# Side-chain swaps in an antibody Fv against a Paenibacillus endospore appendage

The target was an S-Ena type endospore appendage protein from Paenibacillus, possibly a single domain of it.

Target sequence: MSLSGEIFFDPKTGLENLTIWSSINNKELHTSITIYNDQKNTTSLLVHIFYNDGSYIFPVYPGNSRACSCQNITQIIVAPESEITNNCSGKFIMEIF

Starting Fv: VH: QVQLQESGPGLVAPSQSLSITCTVSGFSLTTSKVNWVRQPPGKGLEWLGMISSDGSTDYNSALKSRLSISKDNSKSQVFLKMNSLHTDDTARYYCARERPELLFYWGQGTTVTVSS VL: DIVLTQSPASLSASVGETVTITCRASGNINKHLAWYQQKQGKSPQLLVYYADVVRDGVPSRFSGSGSGTQYSLKINSLQPDDFGSYYCQHSYNYPYTFGGGTKLEIK

The two are predicted to dock like this:
């Protein structure tokens, strides 16, 4: 199963983070997530991946994509690392096996 | 812009209670966690506790019986209460916004002196 | 509760030197460790998170490393602005705890 979407933060709306995935019972799911941070953005996108017994955090710098393959993900949150004064945009692609 | 400001009593007598207010702006208490940290004069940092977006709390194990953290989402305020003060509770008290696990934004702190 | 043992407690060094500060955890914290810098009279500032990720805007001469129970902060080519106190902090579970701190002074 493939899922994709836009990542968008407007400083006027005050949205602080985006939950792009949430699951209550995610046993045995293998997930690949790719995050793209638009080249024009002035901040990293901070990606926080939660699983049943841990979490993982990594930045995606402007103009770059990063991917993570993980099992048993319960939540994925994306946020700008720094306070934004302009719109901050990106994309995600998620594959679930 | 994200800001946190602590406001406290300055001077408090031993055995009394301490109340400190953290007023926040630039983010919502319904989506962010707030932590409390103190620093005695010339000493290191000590984590006191936190309040989550849903109102759940966790506390420093050694201080748990004396601490209470609460908030008012509509006023953008977080409250720290500490009972049964000792002179050892003299410190600078900070509130900090947690971006899950990470204390990116700190207030300037407020000094509380516990003395007769 | 996880206890962080930070060493050294104080350190004197000259501008241009390289220094390393260590933080040992009493249990596995799986890289959920952050480093903060505090200047005299100021609030702490986050430098490094998840053991080895340097915060945006922090000079590249700062680096973190470690896993399990052993972690380090390295500062290459010390600058005058780098002198102050440094703290490690774990976020593996509540309660969070800080290391005892390292005061970095100019020699």
């Amino acid at each position: 199963m493939s899922l994709s979407g836009e990542i968008f933060f407007d400083p006027k709306t005050g949205l602080e983070n985006l939950t792009i995935w949430s699951s209550i019972n995610n046993k045995e799911l293998h997930t690949s997530i790719t995050i793209y941070n638009d080249q024009k953005n002035t901040t990293s996108l901070l990606v926080h991946i939660f699983y049943n017994d841990g979490s993982y955090i990594f930045p995606v710098y402007p103009g770059n994509s990063r991917a993570c393959s993980c099992q048993n993900i319960t939540q994925i949150i994306v946020a700008p690392e720094s306070e934004i004064t302009n719109n901050c945009s990106g994309k995600f692609i998620m594959e679930i096996f | 812009q994200v800001q946190l400001q602590e406001s406290g009593p300055g001077l408090v007598a031993p055995s009394q209670s301490l109340s400190i207010t953290c007023t926040v702006s630039g983010f919502s208490l319904t989506t962010s966690k707030v932590n409390w940290v103190r620093q005695p004069p010339g000493k290191g940092l000590e984590w006191l506790g936190m309040i989550s977006s849903d109102g759940s709390t966790d506390y420093n194990s050694a201080l748990k019986s004396r601490l209470s953290i609460s908030k008012d989402n509509s006023k953008s305020q977080v409250f720290l209460k500490m009972n049964s003060l000792h002179t050892d509770d003299t410190a600078r008290y900070y509130c900090a916004r947690e971006r899950p696990e990470l204390l990116f934004y700190w207030g300037q702190g407020t000094t509380v002196t516990v003395s007769s | 509760d996880i206890v962080l043992t930070q060493s050294p407690a104080s350190l004197s060094a000259s501008v241009g030197e390289t220094v390393t500060i260590t933080c040992r955890a009493s249990g596995n914290i799986n890289k959920h460790l952050a480093w903060y810098q505090q200047k005299q009279g100021k609030s702490p500032q986050l430098l490094v998170y998840y053991a080895d990720v340097v915060r945006d805007g922090v000079p590249s001469r700062f680096s973190g490393s470690g896993s399990g129970t052993q972690y380090s902060l390295k500062i290459n080519s010390l600058q005058p602005d780098d002198f102050g106190s440094y703290y490690c902090q774990h976020s593996y579970n509540y309660p969070y705890t800080f290391g005892g701190g390292t005061k970095l002074e100019i020699k």

The site combined strand residues, including L46, H48, S55 to I57, P59 and P80, with loops at L15 to N17, T42 to S44 and E81 to E83. Target residues have no prefix, while H: and L: mark the binder's heavy and light chains. Numbering is sequential along each chain rather than by an antibody scheme.

All structures and binding outcomes were computed, not measured. At each step, a script applied swaps to the best design so far.

## Step 1: H:P100L, H:F104M and L:Y49F

In CDR-H3, H:P100 grazed H48, F50 and I57, and H:F104 lay against L46 and E81. Framework residue L:Y49 contacted L46 and I57 and hydrogen-bonded to E81. Together, the swaps made predicted binding stronger and were kept.

The leucine settled against L46 and H48, the methionine retained E81, and L:F49 rested on L46 and E81 without the hydrogen bond. Better nonpolar fit may have helped, but no single swap can be credited.

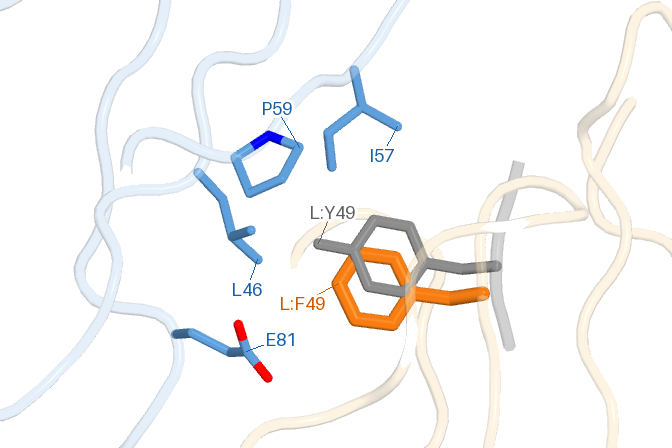
L:Y49F near L46, I57 and E81, with the old side chain gray, the new one orange and target residues blue. In every panel, a dashed line is a polar contact in that particular model; the discussion ignores those that don't recur across predictions.

## Step 2: L:V53I

L:V53 in CDR-L2 sat against P59. Introducing isoleucine gave no real shift in predicted binding, so valine stayed.

The longer side chain also reached I57, but CDR-H3 lost contacts with H48 and S55, possibly cancelling any benefit.

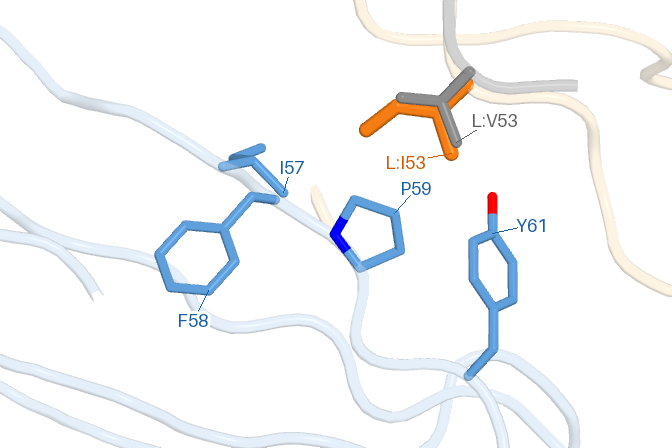
L:V53I beside I57, F58 and P59.

## Step 3: H:R97Y

H:R97, at the base of CDR-H3, formed a salt bridge with E16. The tyrosine variant showed a predicted affinity gain and was carried forward.

Tyrosine itself only brushed L15, but H:R99 and H:Y105 now packed against that leucine, and the H:V2 backbone bonded to E83. Covering L15 may have been worth more than the salt bridge.

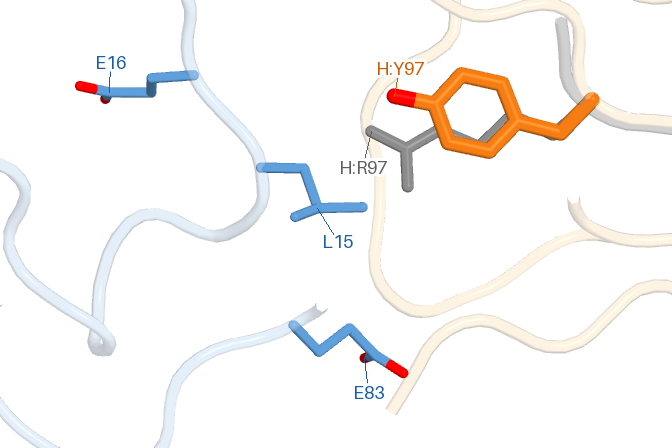
H:R97Y with L15, E16 and E83.

## Step 4: H:G26H, H:L102I and L:D56H

H:G26 in CDR-H1 grazed G14, and H:L102 in CDR-H3 grazed L46. L:D56 in CDR-L2 hydrogen-bonded to T43, S44 and, through its backbone, the like-charged E81. The swaps rendered the binder less potent in the prediction and were dropped.

L:H56 kept only the backbone bond, H:H26 made glancing contacts, and H:I102 had no steady partner. Losing the bonds to T43 and S44 plausibly outweighed any relief from charge repulsion.

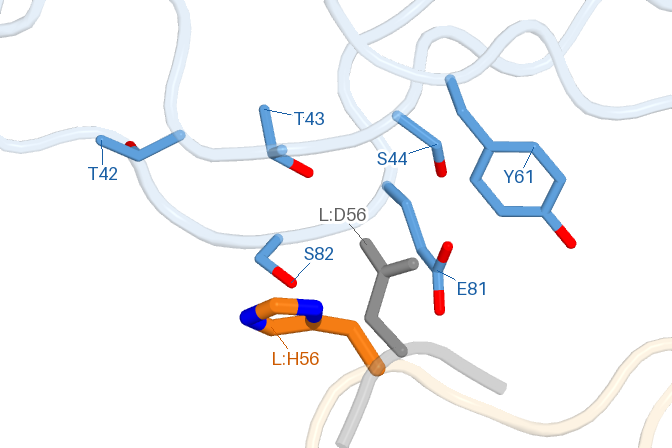
L:D56H near T43, S44 and E81.

## Step 5: L:F49L and L:D56F

L:F49 spanned L46 and E81, while L:D56 bonded to T43 and S44. After these swaps, the binder showed a large loss in predicted affinity relative to the best design so far, and neither was kept.

Leucine retained only L46. L:F56 spread across T42 to S44, Y61 and P62, but its ring could not replace the side-chain hydrogen bonds. That trade, the smaller framework residue, or both could have been responsible.

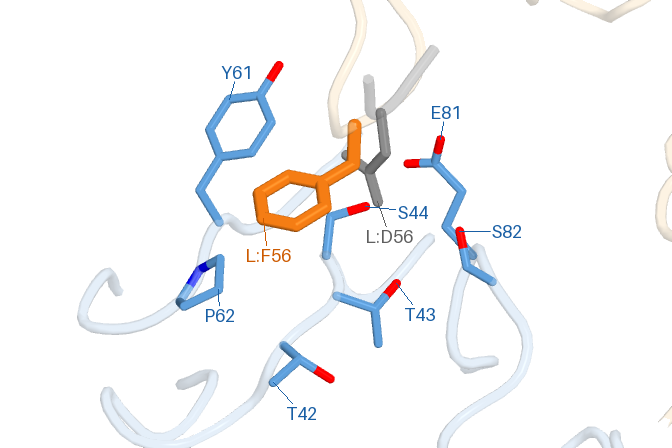
L:D56F among T42, T43, S44, Y61 and P62.

## Step 6: L:Y50S

L:Y50 in CDR-L2 lay against Y56 and I57. Serine made computed binding weaker, so tyrosine remained.

Serine gained a hydrogen bond to the I57 backbone but gave up the packing. As a lone swap, it suggested that covering this strand with a ring mattered more than that bond.

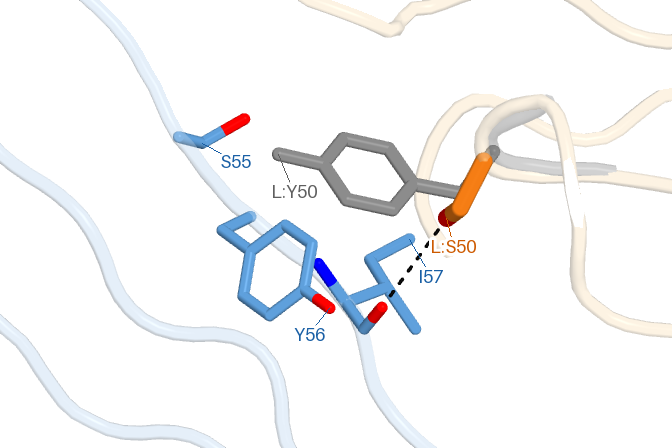
L:Y50S alongside S55, Y56 and I57.

## Step 7: H:Y97W, H:R99G and H:L102V

Within CDR-H3, H:R99 covered L15 and bonded to the backbones of E16 and P80, while H:Y97 and H:L102 skimmed L15 and L46, respectively. Introducing the trio brought a steep decline in predicted binding, and it was discarded.

No reliable bound pose emerged, so new contacts could not be read. Glycine was a reasonable suspect, since it removes arginine's side chain and can loosen a loop.

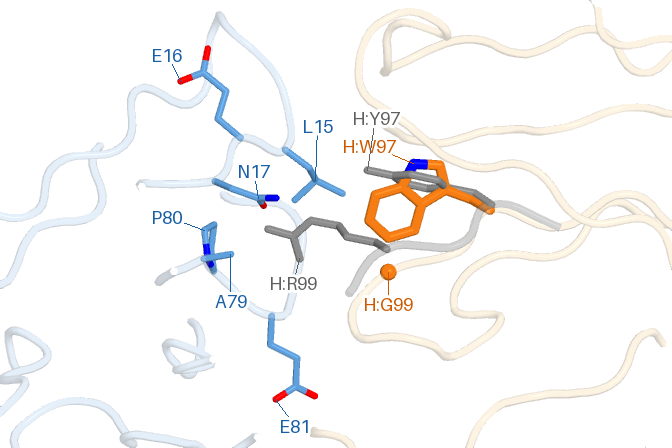
H:R99G and H:Y97W laid onto the earlier design's pose, near L15, E16 and P80.

## Step 8: L:V54F

L:V54 in CDR-L2 had no consistent target contact. The phenylalanine variant gave a predicted affinity loss and was set aside.

The ring hardly reached E81. Nearby, L:F49 exchanged E81 for I57, and L:D56 gained a bond to S82. The extra bulk may have acted by disturbing its neighbours.

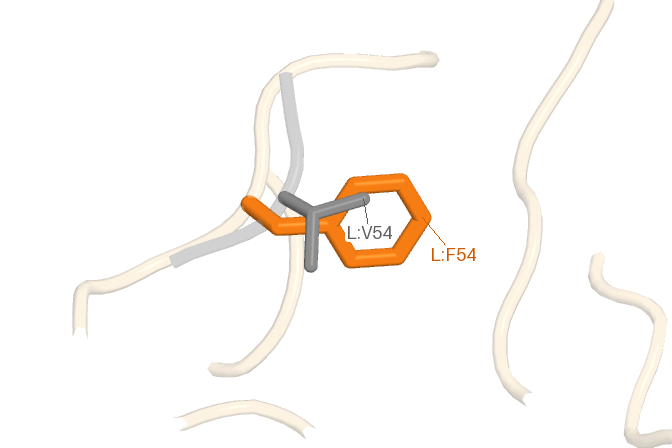
L:V54F, with no target residue close enough to draw.

## Step 9: L:Y50F and L:D56Q

L:Y50 covered Y56 and I57, and L:D56 held T43 and S44 while sitting near acidic E81. The pair rendered the binder more potent in the modelled complex, and both swaps were kept.

Phenylalanine preserved the packing. Glutamine bonded to T43, S82 and the backbones of T42 and S44, and kept its own backbone bond to E81. Richer hydrogen bonding without charge repulsion was the likely benefit, although neither swap was tested alone.

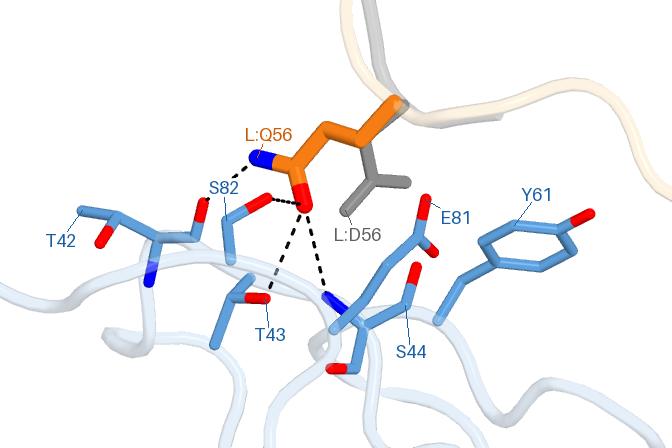
L:D56Q with T42, T43, S44, E81 and S82.

## Step 10: H:L102F

H:L102 made only a glancing contact with L46. After the swap, predicted affinity was about level with the best design so far, and leucine stayed.

Phenylalanine brushed I57 instead, apparently remaining peripheral. New contacts from H:R99 to the E81 backbone and from H:L100 to L46 brought no evident benefit.

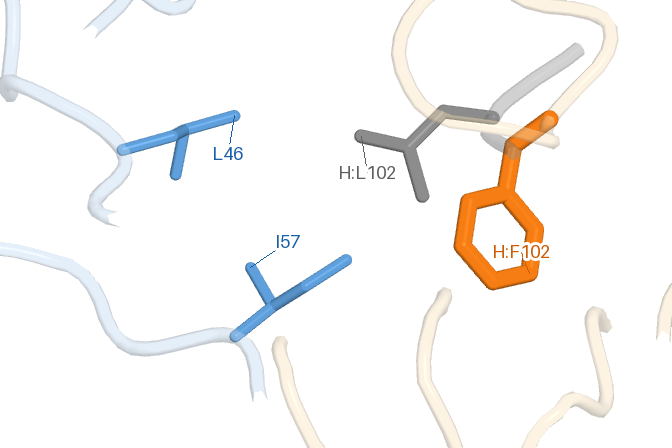
H:L102F near L46 and I57.

## Step 11: H:Y97R, H:E101G and L:Q56D

H:Y97 skimmed L15, H:E101 in CDR-H3 skimmed H48 and S55, and L:Q56 bridged the T43 and S82 loops. These swaps made predicted binding far weaker and were rejected.

The pose shifted. H:R97 formed salt bridges with E16 and E83, and H:R99 with E83, but H:R99 left L15 and the heavy chain's first residues released E83. Glycine had no steady contact, and aspartate again sat near E81. The salt bridges apparently could not offset the rest.

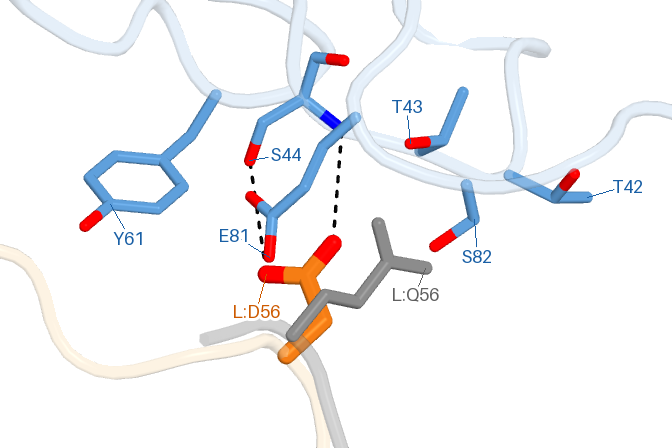
L:Q56D beside S44, E81 and S82.

## Step 12: H:R99S and L:Q56T

H:R99 lay on L15 and bonded to the P80 backbone, while L:Q56 reached T42 to S44 and S82. Introducing the shorter residues produced a decline in computed binding, so neither was retained.

Serine bonded to N17 and threonine only to E81, and L:F49 slipped off E81. Despite heavy-chain gains at L15 and L46, lost reach at either swapped position probably hurt.

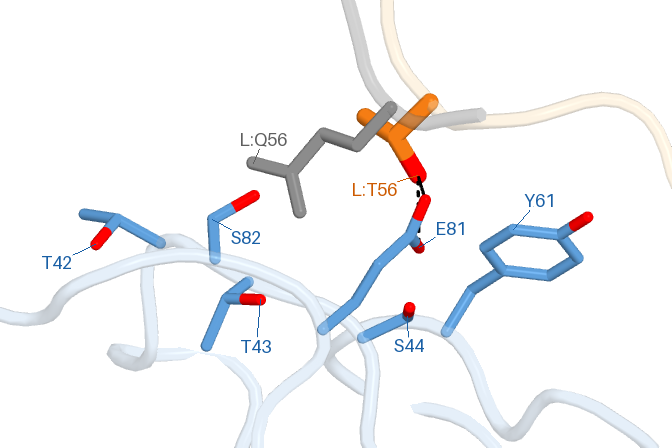
L:Q56T near T43, S44 and E81.

## Step 13: H:E101W, L:F50L and L:V54H

H:E101 lightly touched H48 and S55, L:F50 covered Y56 and I57, and L:V54 now grazed E81. The variant showed a large predicted affinity loss and was dropped.

Its placement was too uncertain for contacts to explain the result. Crowding by tryptophan or removal of the L:F50 ring were possible causes.

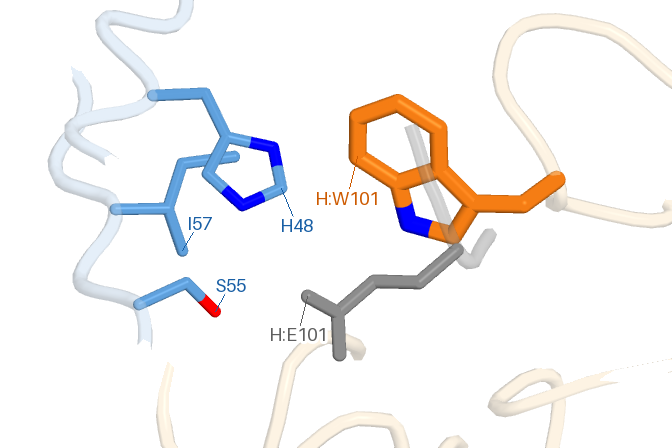
H:E101W with H48, S55 and I57.

## Step 14: L:F50Y and L:Q56P

L:F50 rested on Y56 and I57, and L:Q56 hydrogen-bonded through both side chain and backbone. The swaps rendered the binder far less potent by prediction and were discarded.

No dependable pose was found. Tyrosine had been accommodated earlier, so suspicion fell on proline, which lacks both a polar side chain and a backbone NH.

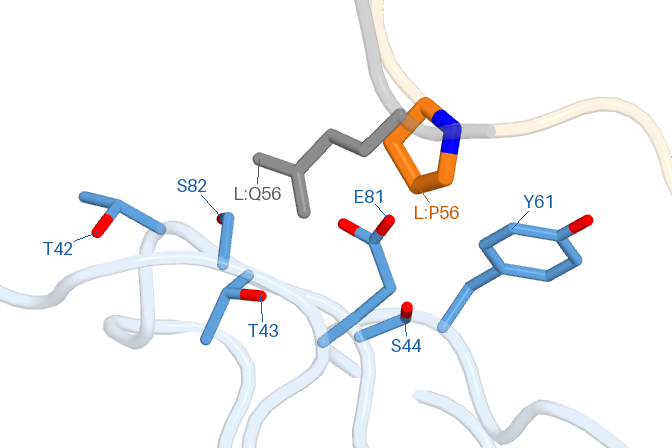
L:Q56P near T43, S44, E81 and S82.

## Step 15: H:Y97W

H:Y97 only just reached L15. After the swap, the binder showed near parity in predicted affinity with the best design so far, so tyrosine stayed.

Tryptophan packed against L15, but H:Y105 lost its contacts with L15 and E83. One aromatic residue seemingly took over from another.

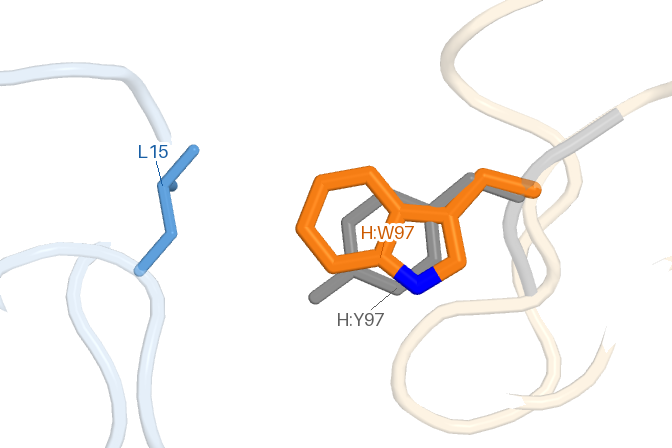
H:Y97W next to L15.

## Step 16: H:L100Y and L:F50E

By now H:L100 sat loosely among N17, H48, I57, I77 and A79, while L:F50 covered Y56 and I57. The pair made modelled binding much weaker and was not kept.

Tyrosine contacted L46 and A79 and bonded to the P80 backbone, whereas glutamate merely skimmed S55 to I57. Given L:Y50S, losing the ring was the likelier cause, though H:L100Y could have contributed.

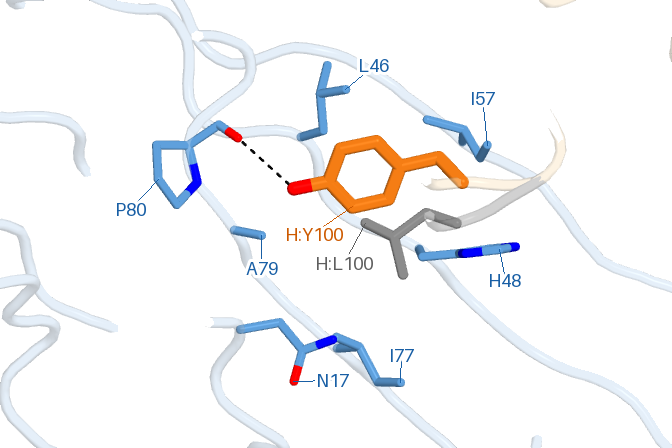
H:L100Y among L46, H48, A79 and P80.

## Step 17: H:Y97F and H:L102A

H:Y97 brushed L15, and H:L102 brushed L46. Introducing these smaller residues gave a decline in predicted binding, and both were dropped.

Phenylalanine still grazed L15, alanine made no lasting contact, and H:Y105 left E83, while H:R99 and H:L100 gained contacts. These mixed changes did not clearly explain the decline.

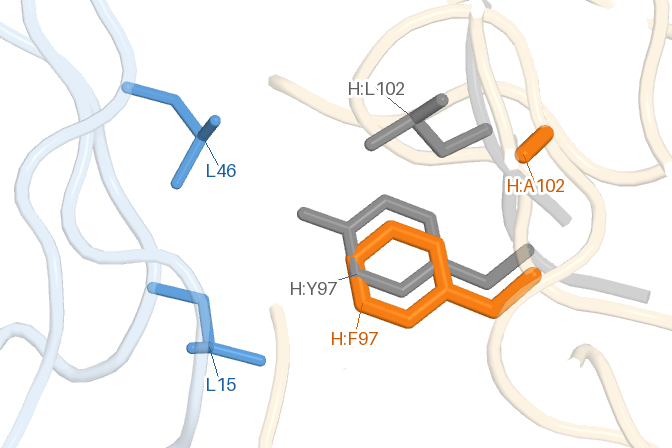
H:Y97F and H:L102A with L15 and L46.

## Step 18: H:G26Y and L:V54Y

H:G26 had no stable target contact, and L:V54 scarcely touched E81. The double tyrosine variant gave a large predicted affinity loss and was rejected.

Neither ring engaged the target steadily. H:L100 gained L46, but L:F49 lost E81 and L:F50 lost I57. As with L:V54F, bulk may have unsettled neighbouring aromatics, and replacing glycine could also have strained CDR-H1.

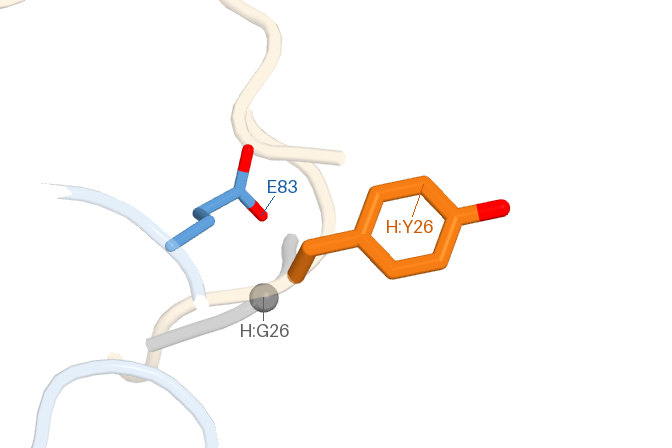
H:G26Y near E83.

## The resulting design

The best design overall came from step 9 and carried H:R97Y, H:P100L, H:F104M, L:Y49F, L:Y50F and L:D56Q. Its predicted binding was far better than that of the starting Fv, with a confidently modelled interface.

Final Fv: VH: QVQLQESGPGLVAPSQSLSITCTVSGFSLTTSKVNWVRQPPGKGLEWLGMISSDGSTDYNSALKSRLSISKDNSKSQVFLKMNSLHTDDTARYYCAYERLELLMYWGQGTTVTVSS VL: DIVLTQSPASLSASVGETVTITCRASGNINKHLAWYQQKQGKSPQLLVFFADVVRQGVPSRFSGSGSGTQYSLKINSLQPDDFGSYYCQHSYNYPYTFGGGTKLEIK

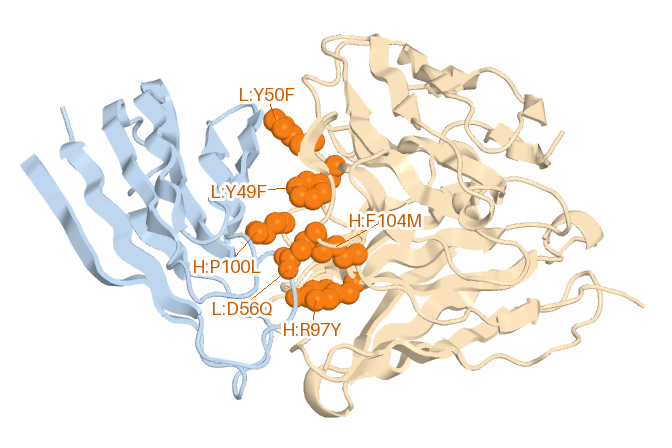
The final complex, with the target pale blue, the binder pale orange and side chains that differ from the start as orange spheres.

## What this target wants from a binder

On the light chain, the predictions favored an aromatic ring at L:50 over Y56 and I57, and a long, neutral hydrogen-bonding side chain, glutamine, at L:56 between the T43 and S82 loops. L:F49 on L46 and E81, L:V53 on P59 and L:H32 on S55 completed that face.

On the heavy chain, they favored an aromatic residue at H:97, with H:R99 and H:Y105 covering L15 and the arginine also reaching the P80 backbone. H:M104 lay against E81, and the backbones of H:Q1 and H:V2 held E83.

They disfavored bulky rings at L:54, loss of the ring at L:50, short side chains at H:99, and aspartate, proline or aromatic residues at L:56, though much of that evidence came from combined swaps. Despite the site's acidic residues, salt bridges from H:97 were less favored than packing around L15.